# Fitting a minibinder to the helix and edge strand of acylphosphatase

A tryptophan projects from a helix of the target, a Bacteroidota acylphosphatase, with glutamates nearby and a β-strand running alongside. The binder modeled against this site is a 72-residue miniprotein. Every structure and outcome here is computed, and none comes from measurement.

Target sequence: MKKCVMIIIEGKVQGVGFRYSALKKANEMGIKGFVRNKEDGSVYLEIEGEPELIEQFTEWCWRGPSWALVEKVNCQTIPHANFTSFVIR

Starting binder: MKITKKKSKKINGESFIAFILDGIEYELQQNPTKDGAFVKIIDNEGNSVAIRIKDIKLYKKLFDELVELLKQ

Backbone model:
Amino acid sequence: MKKCVMIIIEGKVQGVGFRYSALKKANEMGIKGFVRNKEDGSVYLEIEGEPELIEQFTEWCWRGPSWALVEKVNCQTIPHANFTSFVIR
Amino acid sequence: MKITKKKSKKINGESFIAFILDGIEYELQQNPTKDGAFVKIIDNEGNSVAIRIKDIKLYKKLFDELVELLKQ
């Protein structure tokens, strides 16, 4: 049974390779969805996959890539989107 | 006020304690790093917010006080 969540990541998270790192991590884990930068400086994701893998990915978001400094992670369950790939938007 | 202690867990190799206070779950990083400590709040629908607390001295003091309360 899949779970789908939206994630908002705040901190020093843009311009540090976060989107590329998220793409790499999602592909390693088999998670589908997308990642994008928002104008307010945050990183926004919607991800879908096995519940345990969604939890692990969300926990990884606390670390992010080495140059990131994550200050806040907001995660909310959303309706299934049936993503077929993971992309940077 | 009702506190229920939950099983400790590891997240990304870091130890966390967990408890429920008045229906809200809290997960607190046991050993802060130089960048602070992760604190996560989870509502009864599974939505969550996690925040990094940067004041390590204050965090350790509050963490120790909480651990003492949980022993009761």

In the starting model, the binder's sixth strand pairs with the backbone of target Glu71, Val73 and Cys75. Neighboring binder strands face the target helix, which carries Glu55, Glu59 and the tryptophan, Trp62. Below, target residues are labeled as such, and all others belong to the binder. Each variant is compared with the parent sequence, meaning the best design so far.

## The paired strand and the sheet beside it

The first variant is p.Ser8Asn/p.Ile51Met. Ser8 lies in a loop without lasting target contact, while Ile51, on the sixth strand, only grazes target Trp62, Glu71 and Lys72. This variant's predicted binding is stronger than that of the starting binder, and both edits are carried forward. Met51 rests against target Lys72, Asn8 stays uninvolved, and Arg52 loses a hydrogen bond to the backbone of target Trp62. Flexible methionine may fit better along the lysine's hydrocarbon stem, though the edits are not tested separately.

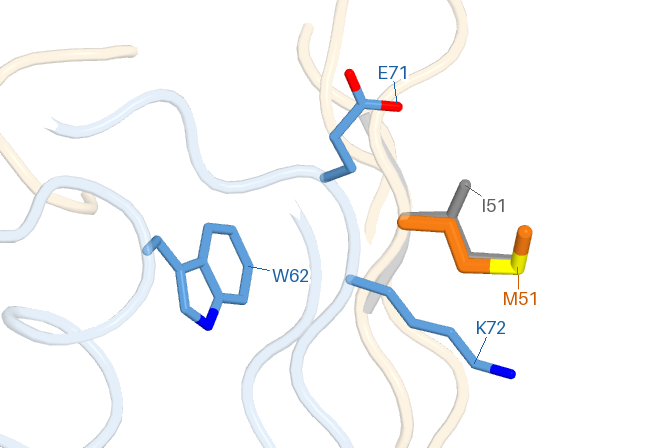
The p.Ile51Met edit, with the old side chain gray, the new one orange, and target Trp62, Glu71 and Lys72 blue. Only one of the repeated predictions is pictured each time, with dashes for its possible hydrogen bonds; some don't hold up in repeat predictions, and the text doesn't count them.

In p.Lys40Phe/p.Val67Lys, the fifth strand's Lys40 starts out against target Trp62, and Val67, in the binder's helix, has no regular target partner. Owing to these edits, the complex is predicted to weaken greatly. Phe40 still touches the tryptophan, but Ala50 no longer does, and Lys9 loses its salt bridge to target Glu55. Removing a positive charge near an acidic helix may be costly, as may disturbing the binder's own helix.

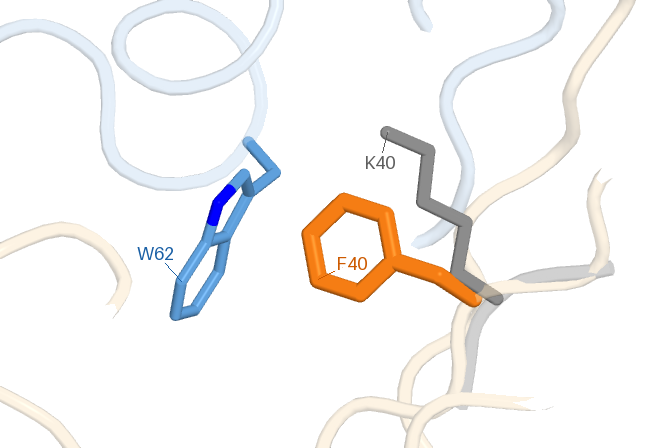
The p.Lys40Phe edit beside target Trp62.

The edit p.Ile11Val shortens a second-strand residue that lies against target Glu59 and Trp62. The modeled complex suggests essentially unchanged binding, and the parent sequence keeps isoleucine. Valine reaches both partners, so the extra carbon seems to contribute little.

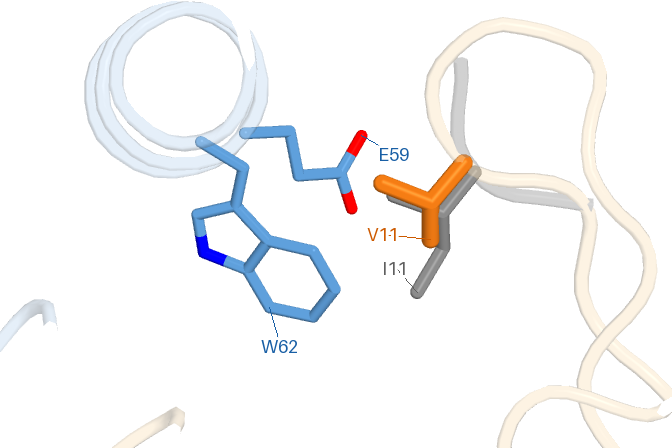
The p.Ile11Val edit with target Glu59 and Trp62.

The variant p.Phe38His/p.Lys40Gly changes two fifth-strand residues that touch target Trp62, with Phe38 also meeting target Val70. There is reason to expect much weaker binding. His38 stays against the tryptophan and hydrogen-bonds to target Glu59 and Trp62, but Gly40 offers no contact, and Met51 leaves target Lys72. The new hydrogen bonds apparently cannot offset the lost packing, or glycine's tendency to destabilize a sheet.

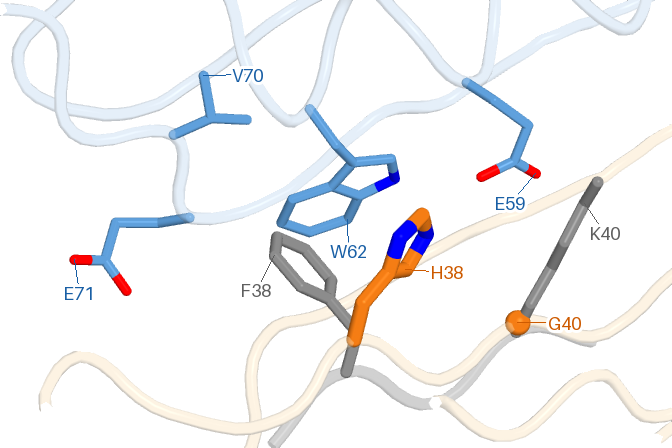
The p.Phe38His/p.Lys40Gly edits with target Glu59, Trp62, Val70 and Glu71.

Next, p.Phe38Leu/p.Gly46Met replaces the same ring beside target Trp62 and Val70, along with a sixth-strand glycine that just brushes target Lys3. Binding here is computed to be far weaker than that of the parent sequence. The binder cannot be placed reliably on the target, so no contacts are available to explain the loss.

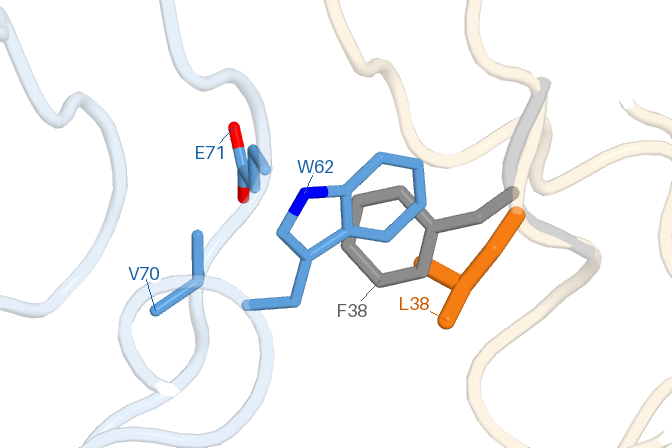
The p.Phe38Leu edit with target Trp62, Val70 and Glu71.

## The binder's helix and the tryptophan's neighbors

With p.Glu65Lys, a charge is reversed on the binder's helix, at a position that does not engage the target. The complex is predicted to hold about as before, and the edit is not kept. Lys65 finds no partner either, and is probably too remote for its charge to matter.

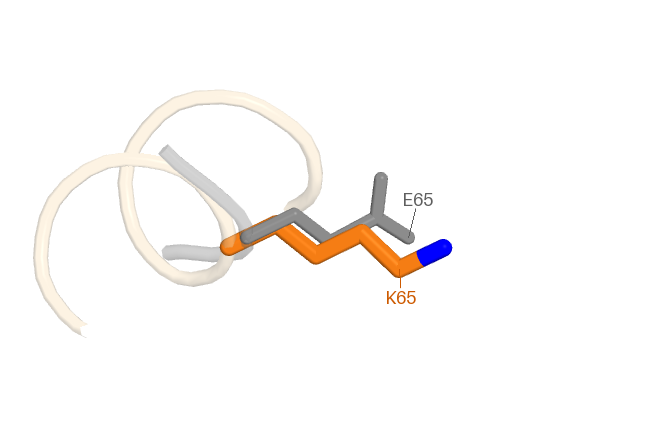
The p.Glu65Lys edit, with no target residue near enough to draw.

The edit p.Phe16Leu removes a third-strand aromatic ring that leans on target Trp62. The model suggests that this loosens binding sharply. Leu16 makes no lasting contact, Lys9 loses its salt bridge to target Glu55, and Asn12 trades its hydrogen bond to the backbone of target Glu59 for one to target Arg63. Leucine likely falls short of the tryptophan, letting this side of the interface shift.

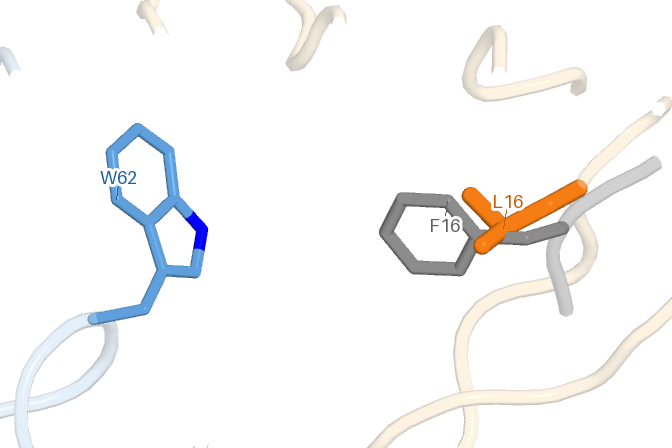
The p.Phe16Leu edit beside target Trp62.

The variant p.Lys9Ala/p.Phe16Val replaces that ring again, together with the second-strand lysine that pairs with target Glu55. These edits are expected to make binding weaker. Neither new side chain reaches the target, and Ile11 and Asn12 both let go of target Glu59. This again suggests that position 16 needs reach, although the contacts do not explain why the loss is milder than with leucine alone.

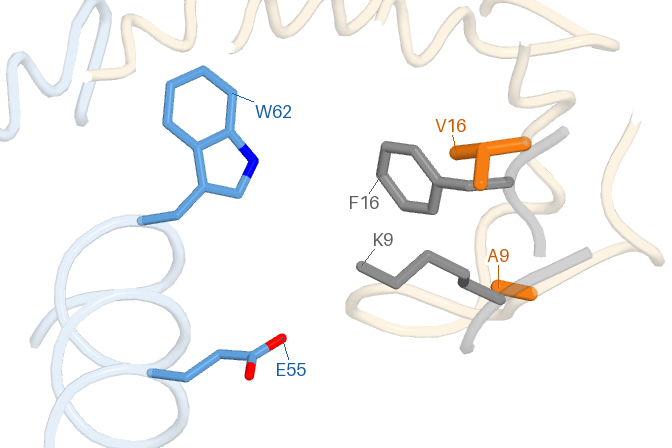
The p.Lys9Ala/p.Phe16Val edits with target Glu55 and Trp62.

In p.Phe38Met, the only change is to the ring that contacts target Trp62 and Val70. Assessed against the parent sequence, this variant has stronger predicted binding, and Met38 is carried forward. It keeps the contact with target Trp62 but not target Val70, and Arg52 now also lies against the tryptophan. An unbranched, flexible side chain may adapt to the indole ring while leaving room for its neighbor.

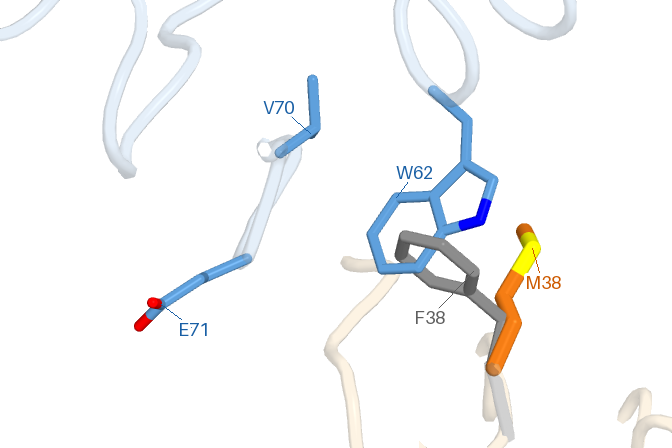
The p.Phe38Met edit with target Trp62, Val70 and Glu71.

## Between the edge strand and the acidic helix

The variant p.Ile11Phe/p.Ser48Asp alters Ile11, which touches target Glu59, and Ser48, whose backbone pairs with target Cys75. As a result of these edits, the modeled complex weakens greatly. No trustworthy arrangement of the two proteins emerges, leaving the cause open. Phenylalanine could crowd the target helix, while aspartate is generally a poor strand former.

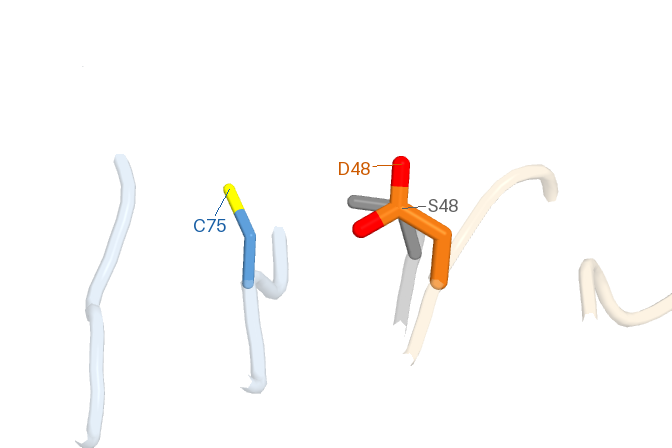
The p.Ser48Asp edit beside target Cys75.

Both residues changed in p.Met38Gln/p.Ala50Phe touch target Trp62, and Ala50 also pairs with the backbone of target Val73. The model suggests that binding stays about level, so the parent sequence stands. Gln38 lies against the tryptophan and hydrogen-bonds to it. Phe50 keeps the backbone pairing and spreads over target Thr58, Trp62 and Val73. There seems to be room for a ring, though a gain at one position could mask a loss at the other.

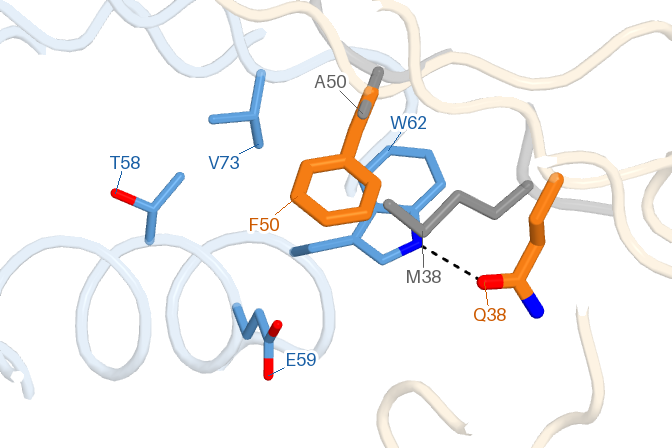
The p.Met38Gln/p.Ala50Phe edits with target Thr58, Glu59, Trp62 and Val73.

In p.Ala50Lys/p.Lys54Glu, the same alanine changes along with a loop lysine that forms a salt bridge to target Glu71. There is reason to expect far weaker binding. Lys50 retains the alanine's contacts and pairs with target Glu59, but Ile11 and Asn12 lose their hold on that residue, and Glu54 sits close to target Glu71. Repulsion between these glutamates, disruption along the helix, or both may outweigh the new salt bridges, which also involve Lys40 and Arg52.

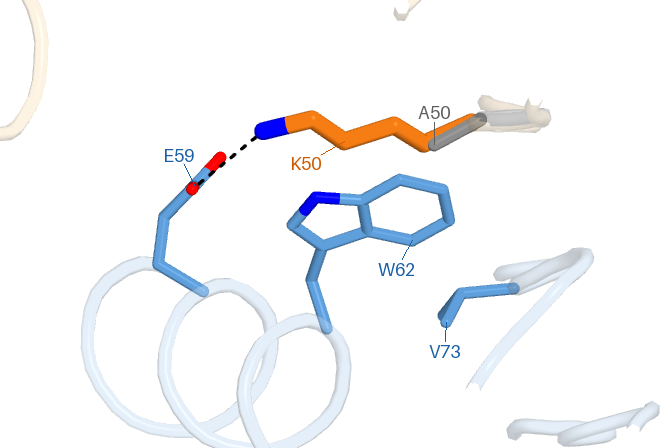
The p.Ala50Lys edit with target Glu59, Trp62 and Val73.

The edit p.Lys57Glu reverses a charge in the binder's helix, where the lysine has no persistent target contact. Its computed binding is on par with that of the parent sequence, which is retained. Glu57 also stays out of the interface, which probably explains the indifference.

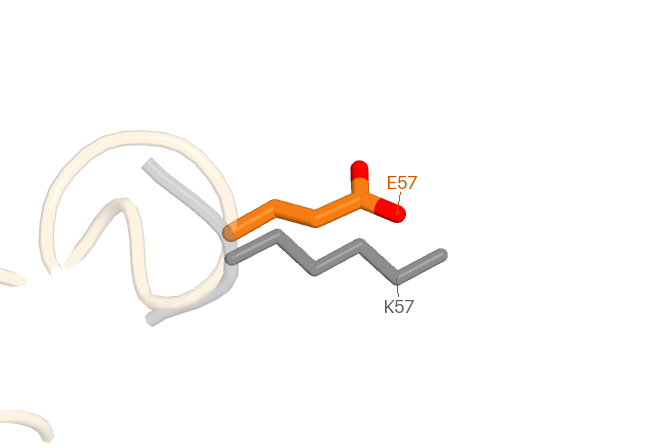
The p.Lys57Glu edit, with no target residue close enough to show.

The variant p.Asp35Asn/p.Lys40Arg changes a loop aspartate and the fifth-strand lysine, neither of which steadily contacts the target in the current parent sequence. Owing to these edits, the complex is predicted to strengthen, and both are carried forward. Arg40 forms salt bridges with target Glu55 and Glu59 and lies against target Glu59 and Trp62. Ile11 and Phe16 settle onto the tryptophan, and Arg52 regains its hydrogen bond to that residue's backbone. Arginine's broad, flat charged group plausibly suits this acidic and aromatic patch. Asn35 makes no contact, but removing a negative charge there may also help.

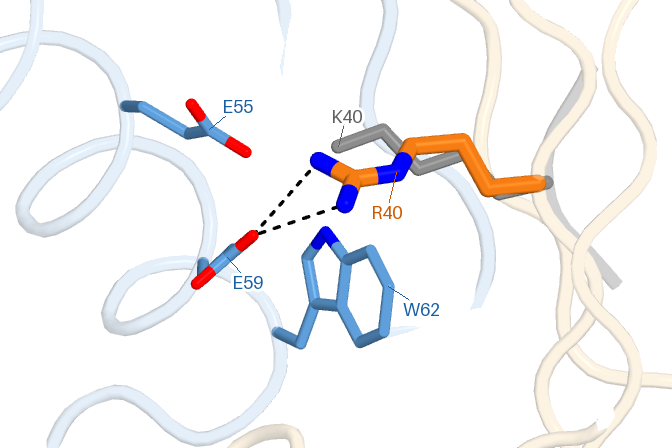
The p.Lys40Arg edit with target Glu55, Glu59 and Trp62.

With p.Met38Arg/p.Ala50Glu, two nonpolar neighbors of target Trp62 become charged. The modeled complex points to much looser binding. Arg38 forms a salt bridge with target Glu59, but Glu50 lies near that same negative charge, and Ile11 and Phe16 come off the tryptophan. Repulsion and the cost of burying charges are both plausible causes.

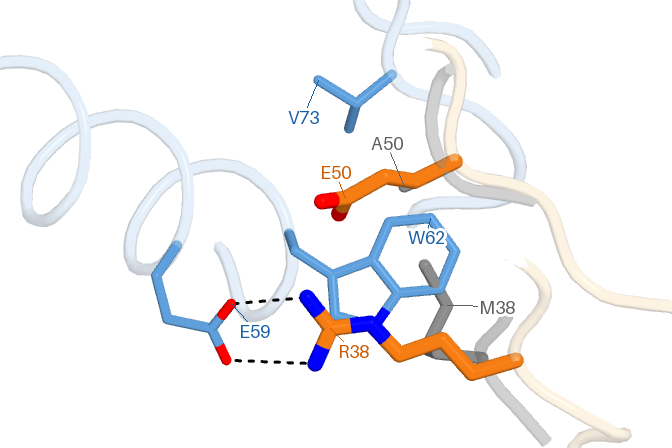
The p.Met38Arg/p.Ala50Glu edits with target Glu59, Trp62 and Val73.

## The flanks of the paired strand

The edit p.Arg52His replaces an arginine that hydrogen-bonds to the backbones of target Trp62 and Val70, while lying along target Glu71 and pairing with its backbone. Binding is expected to become much weaker. His52 keeps only the backbone pairing. Histidine is probably too short to tie the target's helix and strand together as arginine does.

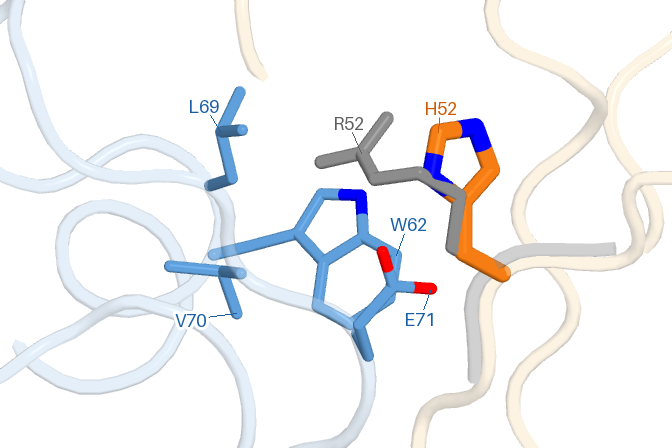
The p.Arg52His edit with target Trp62, Leu69, Val70 and Glu71.

In p.Phe16Trp/p.Asn47Ser, Phe16 begins against target Trp62, while Asn47 touches target Gln76 and hydrogen-bonds to the backbone of target Thr77. This variant's predicted binding is far weaker than that of the parent sequence. Both new residues keep their packing partners, but Ser47 lacks the hydrogen bond, and Arg52 loses its bond to the backbone of target Trp62. Serine may be too short, or the larger ring may shift the interface.

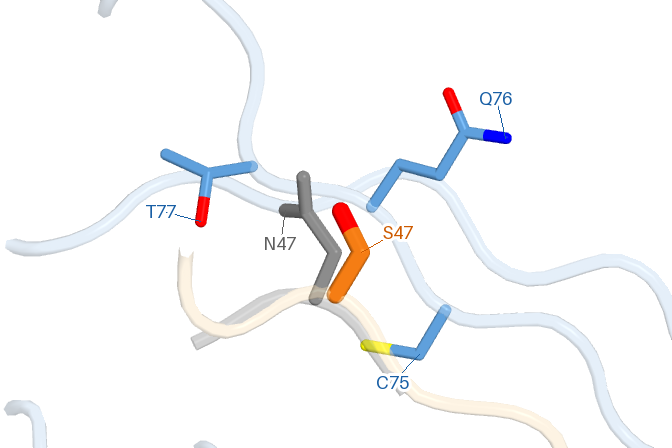
The p.Asn47Ser edit with target Cys75, Gln76 and Thr77.

## The whole interface

The best design carries p.Ser8Asn/p.Asp35Asn/p.Phe38Met/p.Lys40Arg/p.Ile51Met. It is predicted to bind far better than the starting binder, and its interface is modeled with confidence.

Final sequence: MKITKKKNKKINGESFIAFILDGIEYELQQNPTKNGAMVRIIDNEGNSVAMRIKDIKLYKKLFDELVELLKQ

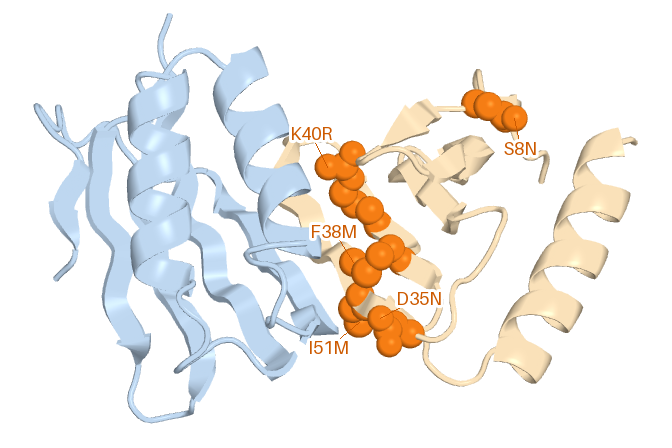
The final complex, with the target pale blue, the binder pale orange and side chains that differ from the start as orange spheres.

The predictions favor a binder that pairs its backbone with the target strand through positions 48, 50 and 52, and surrounds target Trp62 with mostly nonpolar side chains. These are isoleucine or valine at 11, phenylalanine at 16, methionine at 38 and alanine at 50, with Gln38 and Phe50 tolerated as a pair.

Around that center, they favor Arg40 to meet target Glu55 and Glu59, and Arg52 to reach the backbones of target Trp62 and Val70. Met51 on target Lys72, Lys54 beside target Glu71, and hydrogen bonds from Asn12 and Asn47 complete the modeled rim, though none is tested alone.

The predictions argue most directly against shorter side chains at 16 and 52. With less certainty, because the edits come in pairs, they also discourage losing the positive charge at 40, placing a charge at 50, and putting acidic residues at 48 or 54. Charge reversals at 57 and 65, away from the interface, offer no predicted gain.